Researcher: The target is a DUF3168 domain-containing protein: MNTAREPFAHDAVLVLDPDGDENAPGGAITVALCGSWTHEPPCPLAPHHTRVHRHGSEVVLRLLFAADPADEPRVRRLVDDVLARGWGDTPEGSRTTWQLIESGPSPVDFAEQDHAQRLTRS

The starting binder is an antibody Fv: VH: QVQLVQSGGEVKKPGASVKVSCKASGYTLTRDIISWVRQAPGQGLEWMGWIIAYDGDTKYAQKVQGRVSMTIDTHTSTANMELRSLRSDDTAVYYCAKAILNPETLSLITDLGVWGQGTTVTVSS VL: DVVMTQSPLSLPVTLGQPASISCRSSQSLLHSDGFNYLSWFQQRPGQSPRRLIYKASYQSSGVPDRFSGSGSGTDFTLKISRVEAEDVGVYYCMQSLQPPYTFGGGTKVEIK

Computed backbone of the complex, before any changes:
Amino acid sequence: MNTAREPFAHDAVLVLDPDGDENAPGGAITVALCGSWTHEPPCPLAPHHTRVHRHGSEVVLRLLFAADPADEPRVRRLVDDVLARGWGDTPEGSRTTWQLIESGPSPVDFAEQDHAQRLTRS
Amino acid sequence: QVQLVQSGGEVKKPGASVKVSCKASGYTLTRDIISWVRQAPGQGLEWMGWIIAYDGDTKYAQKVQGRVSMTIDTHTSTANMELRSLRSDDTAVYYCAKAILNPETLSLITDLGVWGQGTTVTVSS
Amino acid sequence: DVVMTQSPLSLPVTLGQPASISCRSSQSLLHSDGFNYLSWFQQRPGQSPRRLIYKASYQSSGVPDRFSGSGSGTDFTLKISRVEAEDVGVYYCMQSLQPPYTFGGGTKVEIK
Repeated sequence: MNTAREPFAHDAVLVLDPDGDENAPGGAITVALCGSWTHEPPCPLAPHHTRVHRHGSEVVLRLLFAADPADEPRVRRLVDDVLARGWGDTPEGSRTTWQLIESGPSPVDFAEQDHAQRLTRS
Repeated sequence: QVQLVQSGGEVKKPGASVKVSCKASGYTLTRDIISWVRQAPGQGLEWMGWIIAYDGDTKYAQKVQGRVSMTIDTHTSTANMELRSLRSDDTAVYYCAKAILNPETLSLITDLGVWGQGTTVTVSS
Repeated sequence: DVVMTQSPLSLPVTLGQPASISCRSSQSLLHSDGFNYLSWFQQRPGQSPRRLIYKASYQSSGVPDRFSGSGSGTDFTLKISRVEAEDVGVYYCMQSLQPPYTFGGGTKVEIK
């Protein structure tokens, strides 16, 4: 048991199929990090929050997550790998596909500090 | 997959100009920064400059300043680099490579993560 | 301009053994956002460069785990934990803190 989690941010840019669910990539991330989107919190590896914004055919995904700093590289690899896979299912069972354009680490914004700190205590 | 596909190789005489194109496939270049990097035979990599797709703003390396023009056509998703007044030491493979800005923070997500296949430009008399 | 100095210039390696490449910058690459703007690229013969590591220590997607980056400020290292035959090529560091972006001179990795 330790409470040495630190906050991190990760950004991605995706191109979704025209009728795709913009929330499917976030769901795929949750499955990759926590084992199942039907599994109730908390996520032992990395408590997290995903925000999406659609710009035409592109979706910008911002992930805030809390993790032991030693686990940060593993969390980012799991996220990048599932996004590169290029699909995710909704709870209703429909599949959304996308093309990953780019992803990578980013700093936690000043405005996000309170939310990020709450994730470290989850 | 996002790919950058470049125009074919060229042979030029000193004093001529060359234009190398770089077409993005898979989506429109609306937020990208396209960098151009060259590599002379047997040598390392040299950054030549960039162009920001959103507003067409450019930055050129001092060594090529005044001889280079970079443009981007977002409707065709094609970046072009023109190098004028060619010299023999401009013989190189020319690469385009891209980075993407986060549209909300304007910070770079990655640097030079996707590269074109390269275009060989040979300058000889 | 930020000068990037790599060592060694040539690195003969034994399969299965670790290898290390050093990169030093003439000024700090640490940005006020907390990241070091240093990337590592691999270029196999006849191919375009491939980014292995960005922001000093973050592995690009699809890059084998045996590649890792470390360092901060002016001193950076690329490590290969167990060299494989496919790792032959020239490795470059690059700073992207400020234009002009500048590359190290390259390190040629060969199997001995």

Where do they meet?

Modeller: Mostly along the target's strands. Numbering each chain sequentially, heavy-chain CDR3 covers target Asp11, Val13, Val60 and Glu102, while the light chain lies against target Pro105 to Pro107 and a nearby helix. All structures and outcomes here are computed predictions, not measurements.

Researcher: Heavy-chain Thr110 hydrogen-bonds to target Glu102 and rests against it. Does serine in place of Thr110 improve the fit?

Modeller: Yes, predicted binding improves, and this mutant becomes the baseline. Serine keeps both interactions, and heavy-chain Ile109 gains contact with target Val13. Losing the methyl group may let the loop settle.

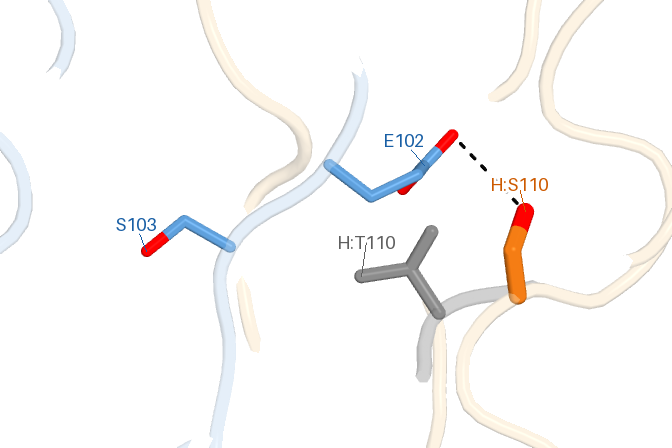
Serine (orange) in place of heavy-chain Thr110 (gray), with target Glu102 and Ser103 in blue. In every panel, a dashed line is a polar contact in that particular model; the text follows the consensus of the predictions, so the two can differ.

Researcher: Take heavy-chain tyrosine in place of Ile33, serine in place of Ile100, leucine in place of Pro103 and methionine in place of Leu112. Ile100 touches target Val13, and Pro103 target His53 and Val60; the others lack steady contacts. Would you agree this binds better?

Modeller: I disagree; it is predicted to be far worse. No reliable binding arrangement emerges, and this mutant cannot single out a cause.

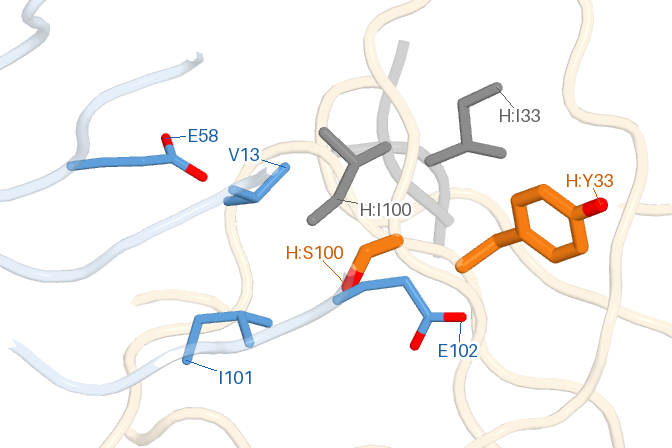
Heavy-chain serine in place of Ile100 and tyrosine in place of Ile33, with target Val13 and Glu102.

Researcher: Heavy-chain Asn102 hydrogen-bonds to target Asp11. With serine in place of Asn102, does binding go down?

Modeller: Yes, predicted binding drops. Serine keeps the bond, but heavy-chain Pro103 and Thr105 lose contact with target His53 and Asp109, respectively. The shorter side chain may pull the loop out of position.

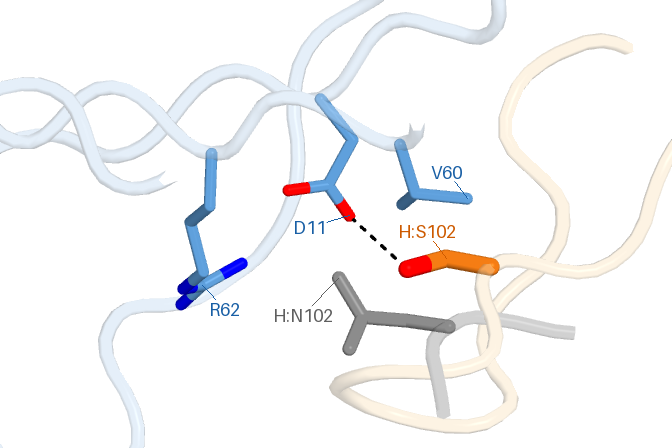
Serine in place of heavy-chain Asn102, with target Asp11, Val60 and Arg62.

Researcher: Heavy-chain Ser107 only grazes target Asp11. Does tyrosine in place of Ser107 improve complementarity?

Modeller: Yes, modelled binding improves, and the change is kept. Tyrosine lies against target Pro107 and Asp109 and hydrogen-bonds to the latter. Its ring probably spans a gap that serine cannot.

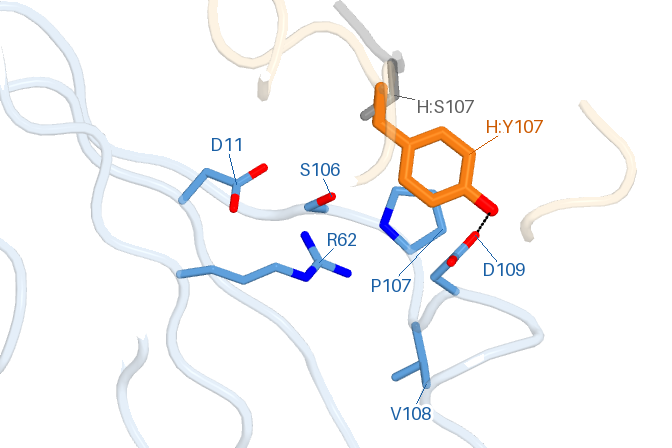
Tyrosine in place of heavy-chain Ser107, with target Pro107 and Asp109.

Researcher: Heavy-chain Asp111 has no lasting target contact. Suppose I claim leucine in place of Asp111 makes a better binder.

Modeller: I disagree; predicted binding is worse. Leucine makes no lasting contact either, so the contacts leave this unexplained.

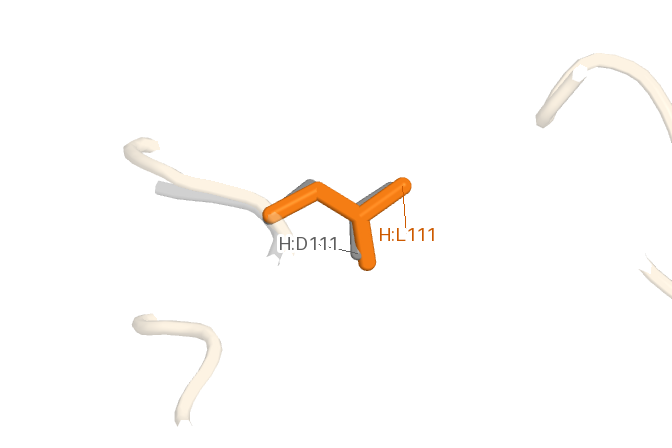
Leucine in place of heavy-chain Asp111.

Researcher: Heavy-chain Leu112 also sits off the interface. Does binding fall with methionine in place of Leu112?

Modeller: Yes, it is predicted to fall. Methionine stays off the target too, and no contact accounts for the loss.

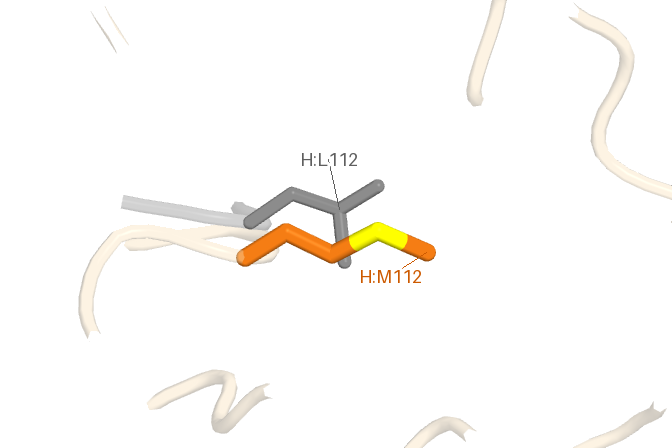
Methionine in place of heavy-chain Leu112.

Researcher: Heavy-chain Ile100 leans on target Val13. Does serine in place of Ile100, by itself, improve the fit?

Modeller: No, computed binding is about unchanged, so the baseline stays. Serine hydrogen-bonds to target Glu102, whose salt bridge switches from light-chain Arg51 to heavy-chain Lys98. The polar gain may offset the lost hydrophobic contact.

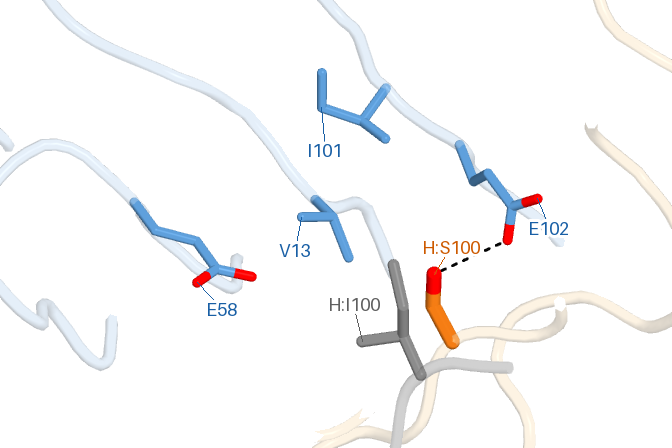
Serine in place of heavy-chain Ile100, with target Val13 and Glu102.

Researcher: Light-chain Tyr58 rests on target Pro105. Leucine in place of Tyr58 binds better: agree or disagree?

Modeller: Disagree; the prediction is far worse, and the antibody has no dependable placement. A flat aromatic ring probably suits that proline better than branched leucine does.

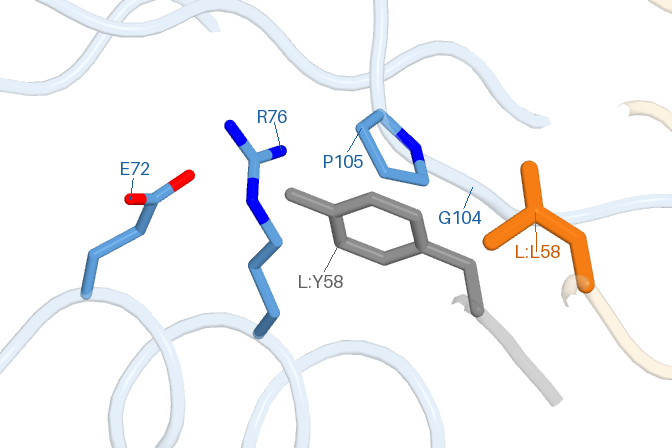
Leucine in place of light-chain Tyr58, with target Glu72, Arg76 and Pro105.

Researcher: Consider heavy-chain tyrosine in place of Arg31, phenylalanine in place of Pro103, serine in place of Glu104 and serine in place of Tyr107. In order, the old residues brush target His55 and Glu58, touch His53 and Val60, pair with Arg51, and engage Pro107 and Asp109. Does binding decline?

Modeller: Yes, predicted binding declines steeply, leaving the complex uncertain. Losing a salt bridge and the tyrosine contacts could contribute, but the effects cannot be separated.

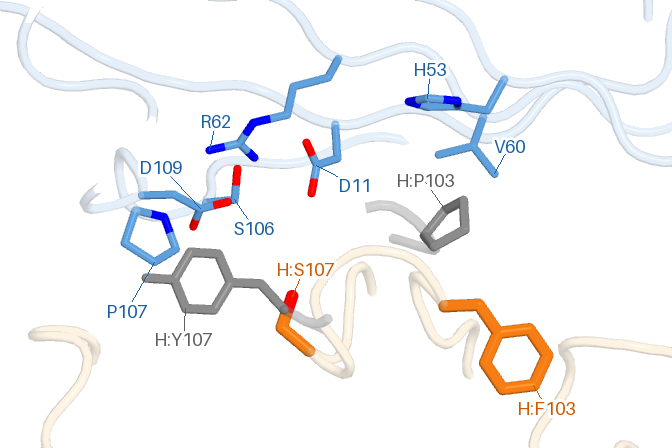
Heavy-chain phenylalanine in place of Pro103 and serine in place of Tyr107, with target His53, Val60 and Pro107.

Researcher: Now take heavy-chain isoleucine in place of Thr30, asparagine in place of Asp55, serine in place of Ile100 and leucine in place of Asp111. Thr30 skims target His55, Ile100 touches target Val13, and neither aspartate has a steady contact. Does complementarity improve?

Modeller: Yes, predicted binding improves, and all four enter the baseline. Ile30 settles against target His55, Ser100 hydrogen-bonds to target Glu102, and heavy-chain Lys98 takes over that glutamate's salt bridge. Asn55 and Leu111 stay off the target. Alone, Ser100 is neutral and Leu111 unfavorable, so the gain presumably comes from the other changes or the combination.

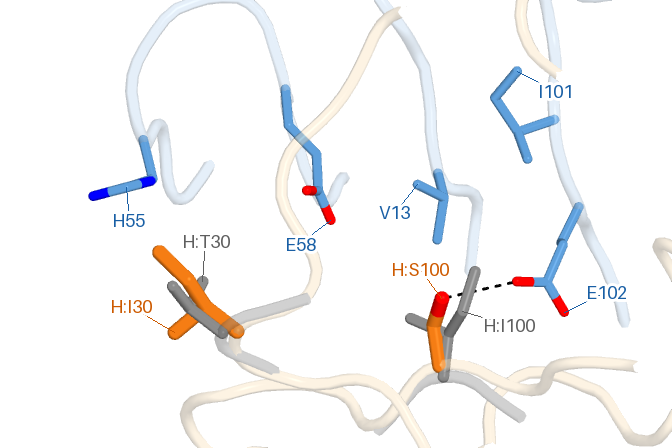
Heavy-chain serine in place of Ile100 and isoleucine in place of Thr30, with target His55 and Glu102.

Researcher: Heavy-chain Pro103 touches target His53 and Val60. Would you agree that isoleucine in place of Pro103 binds better?

Modeller: No, it is predicted to bind far worse. Isoleucine keeps only target His53, and heavy-chain Ile109 also loses target Val60. Branching next to the backbone may distort the loop.

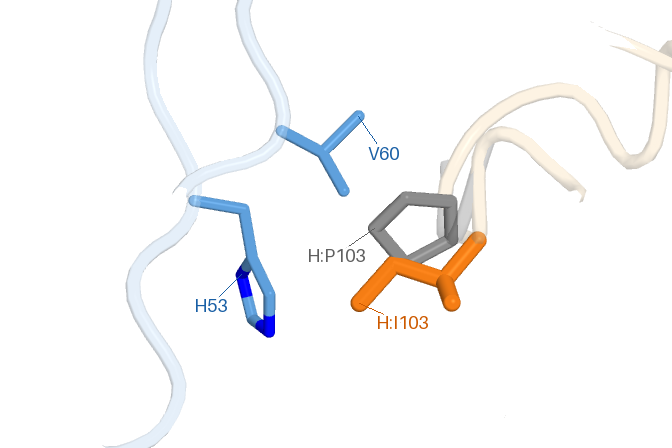
Isoleucine in place of heavy-chain Pro103, with target His53 and Val60.

Researcher: Combine heavy-chain alanine in place of Tyr27, serine in place of Asn102 and valine in place of Ile109 with light-chain tryptophan in place of Phe35. Tyr27 grazes target Glu58, Asn102 bonds to target Asp11, Ile109 covers target Asp11, Val13, Val60 and Glu102, and Phe35 covers target Pro105 to Pro107. Does binding go down?

Modeller: Yes, sharply in the prediction, with no trustworthy placement. Ser102 is unfavorable alone on an earlier baseline; the others' shares are unknown.

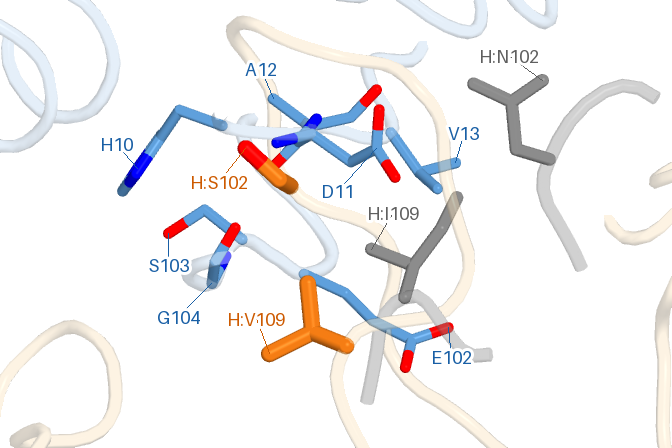
Heavy-chain valine in place of Ile109 and serine in place of Asn102, overlaid on the earlier design's pose, with target Asp11, Val13 and Glu102.

Researcher: Heavy-chain Leu106 makes no regular target contact. Does methionine in place of Leu106 improve the fit?

Modeller: No, expected binding is about level, and leucine stays. Methionine does not engage the target either, which may be why.

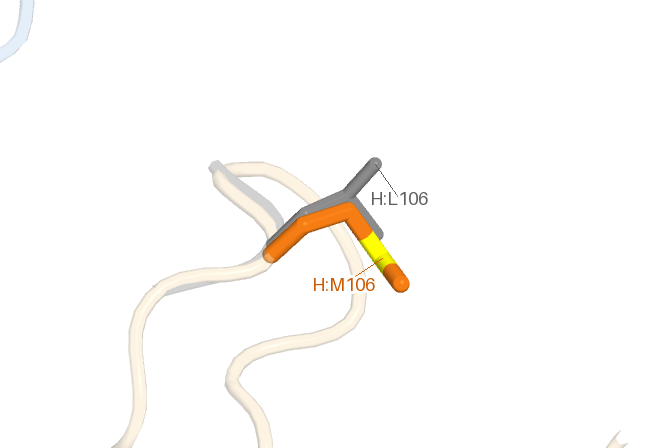
Methionine in place of heavy-chain Leu106.

Researcher: Return to heavy-chain Pro103, against target His53 and Val60. Leucine in place of Pro103 makes a better binder: agree or disagree?

Modeller: Agree, it is predicted to bind better and becomes the baseline. Leucine itself has no steady contact, but heavy-chain Tyr27 gains target Val13 and Glu58, and heavy-chain Thr28 gains a backbone hydrogen bond with Glu58. Heavy-chain Tyr107 loses its bond to target Asp109. The benefit looks indirect: leucine branches farther out than isoleucine and may let the loops reseat.

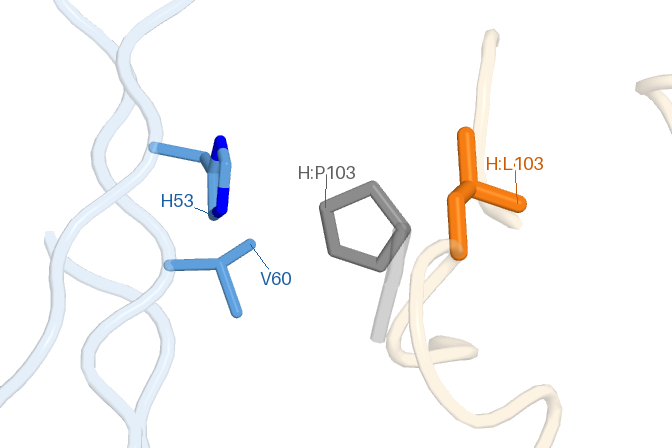
Leucine in place of heavy-chain Pro103, with target His53 and Val60.

Researcher: Heavy-chain Ser100 hydrogen-bonds to target Glu102. Does binding weaken with arginine in place of Ser100?

Modeller: Yes, modelled binding weakens greatly. Arginine touches target Val13 and pairs with target Glu58, but heavy-chain Arg31 and Thr28 lose their salt bridge and backbone bond to that glutamate. The long cation seems to displace existing partners.

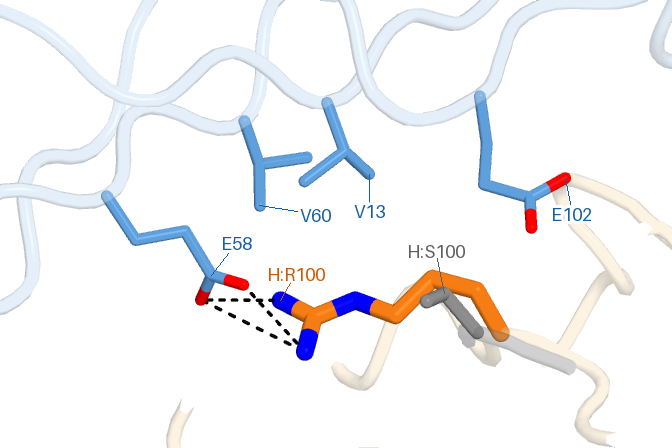
Arginine in place of heavy-chain Ser100, with target Val13, Glu58 and Glu102.

Researcher: Take heavy-chain glycine in place of both Tyr107 and Ser110, with light-chain glutamine in place of Phe35 and histidine in place of Tyr58. The old heavy-chain pair contacts target Pro107, Asp109 and Glu102; the light-chain pair contacts target Pro105 to Pro107, Glu72 and Arg76. Does complementarity improve?

Modeller: No, predicted binding is far worse, without a well-defined complex. Reduced aromatic packing and a floppier loop are plausible causes, though neither is isolated.

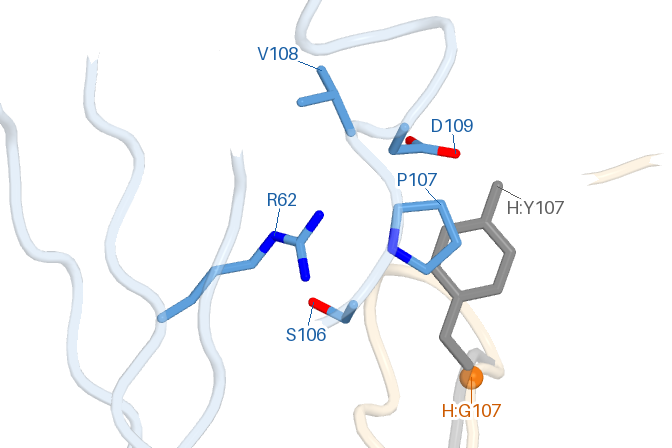
Glycine in place of heavy-chain Tyr107, with target Pro107 and Asp109.

Researcher: Consider heavy-chain isoleucine in place of Ser100, aspartate in place of Glu104, serine in place of Tyr107 and threonine in place of Ser110. Both old serines bond to target Glu102, Glu104 engages target Arg51 and His53, and Tyr107 touches target Pro107 and Asp109. Would you agree this binds better?

Modeller: I disagree; computed binding is far worse, and the placement is unreliable. Undoing three retained changes while shortening the acid may weaken several contacts together.

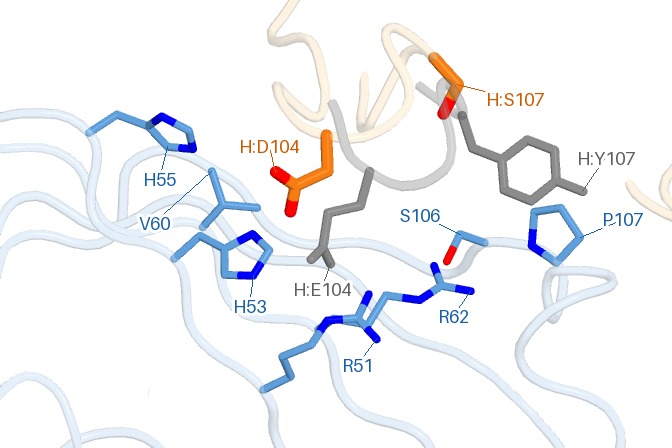
Heavy-chain serine in place of Tyr107 and aspartate in place of Glu104, with target Arg51, His53 and Pro107.

Researcher: Which design is best overall?

Modeller: The one with heavy-chain Ile30, Asn55, Ser100, Leu103, Tyr107, Ser110 and Leu111, which has a confidently modelled interface and is predicted to bind far better than the start: VH: QVQLVQSGGEVKKPGASVKVSCKASGYTLIRDIISWVRQAPGQGLEWMGWIIAYNGDTKYAQKVQGRVSMTIDTHTSTANMELRSLRSDDTAVYYCAKASLNLETLYLISLLGVWGQGTTVTVSS VL: DVVMTQSPLSLPVTLGQPASISCRSSQSLLHSDGFNYLSWFQQRPGQSPRRLIYKASYQSSGVPDRFSGSGSGTDFTLKISRVEAEDVGVYYCMQSLQPPYTFGGGTKVEIK

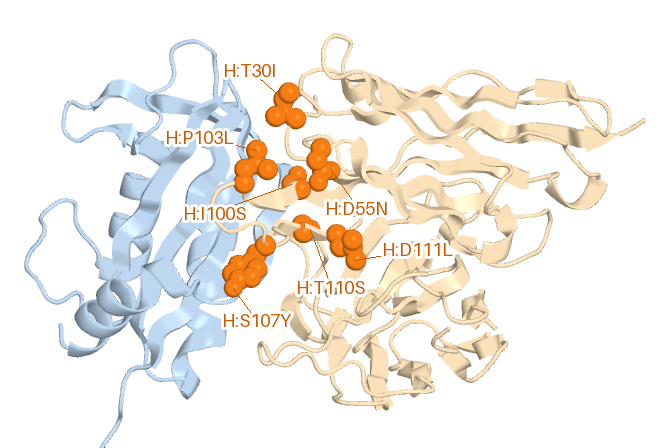
The final complex, with the target pale blue, the binder pale orange and the changed side chains as orange spheres.

Researcher: What does this target want from a binder?

Modeller: The predictions favor aromatic rings against target Pro105 and Pro107, supplied by light-chain Tyr58 and Phe35 and heavy-chain Tyr107; single changes support the two tyrosines. They favor polar heavy-chain partners for the charged strands: Asn102 for target Asp11, Arg31 for target Glu58, Glu104 for target Arg51, and Lys98 with small Ser100 and Ser110 for target Glu102. Hydrophobic heavy-chain Ile109 covers target Val13 and Val60. Several of these roles rest on modelled contacts alone.

In the heavy chain, the predictions favor leucine at 103 in this final setting, and argue against isoleucine there, arginine at 100, serine at 102 and methionine at 112. In the light chain, they argue strongly against leucine at 58.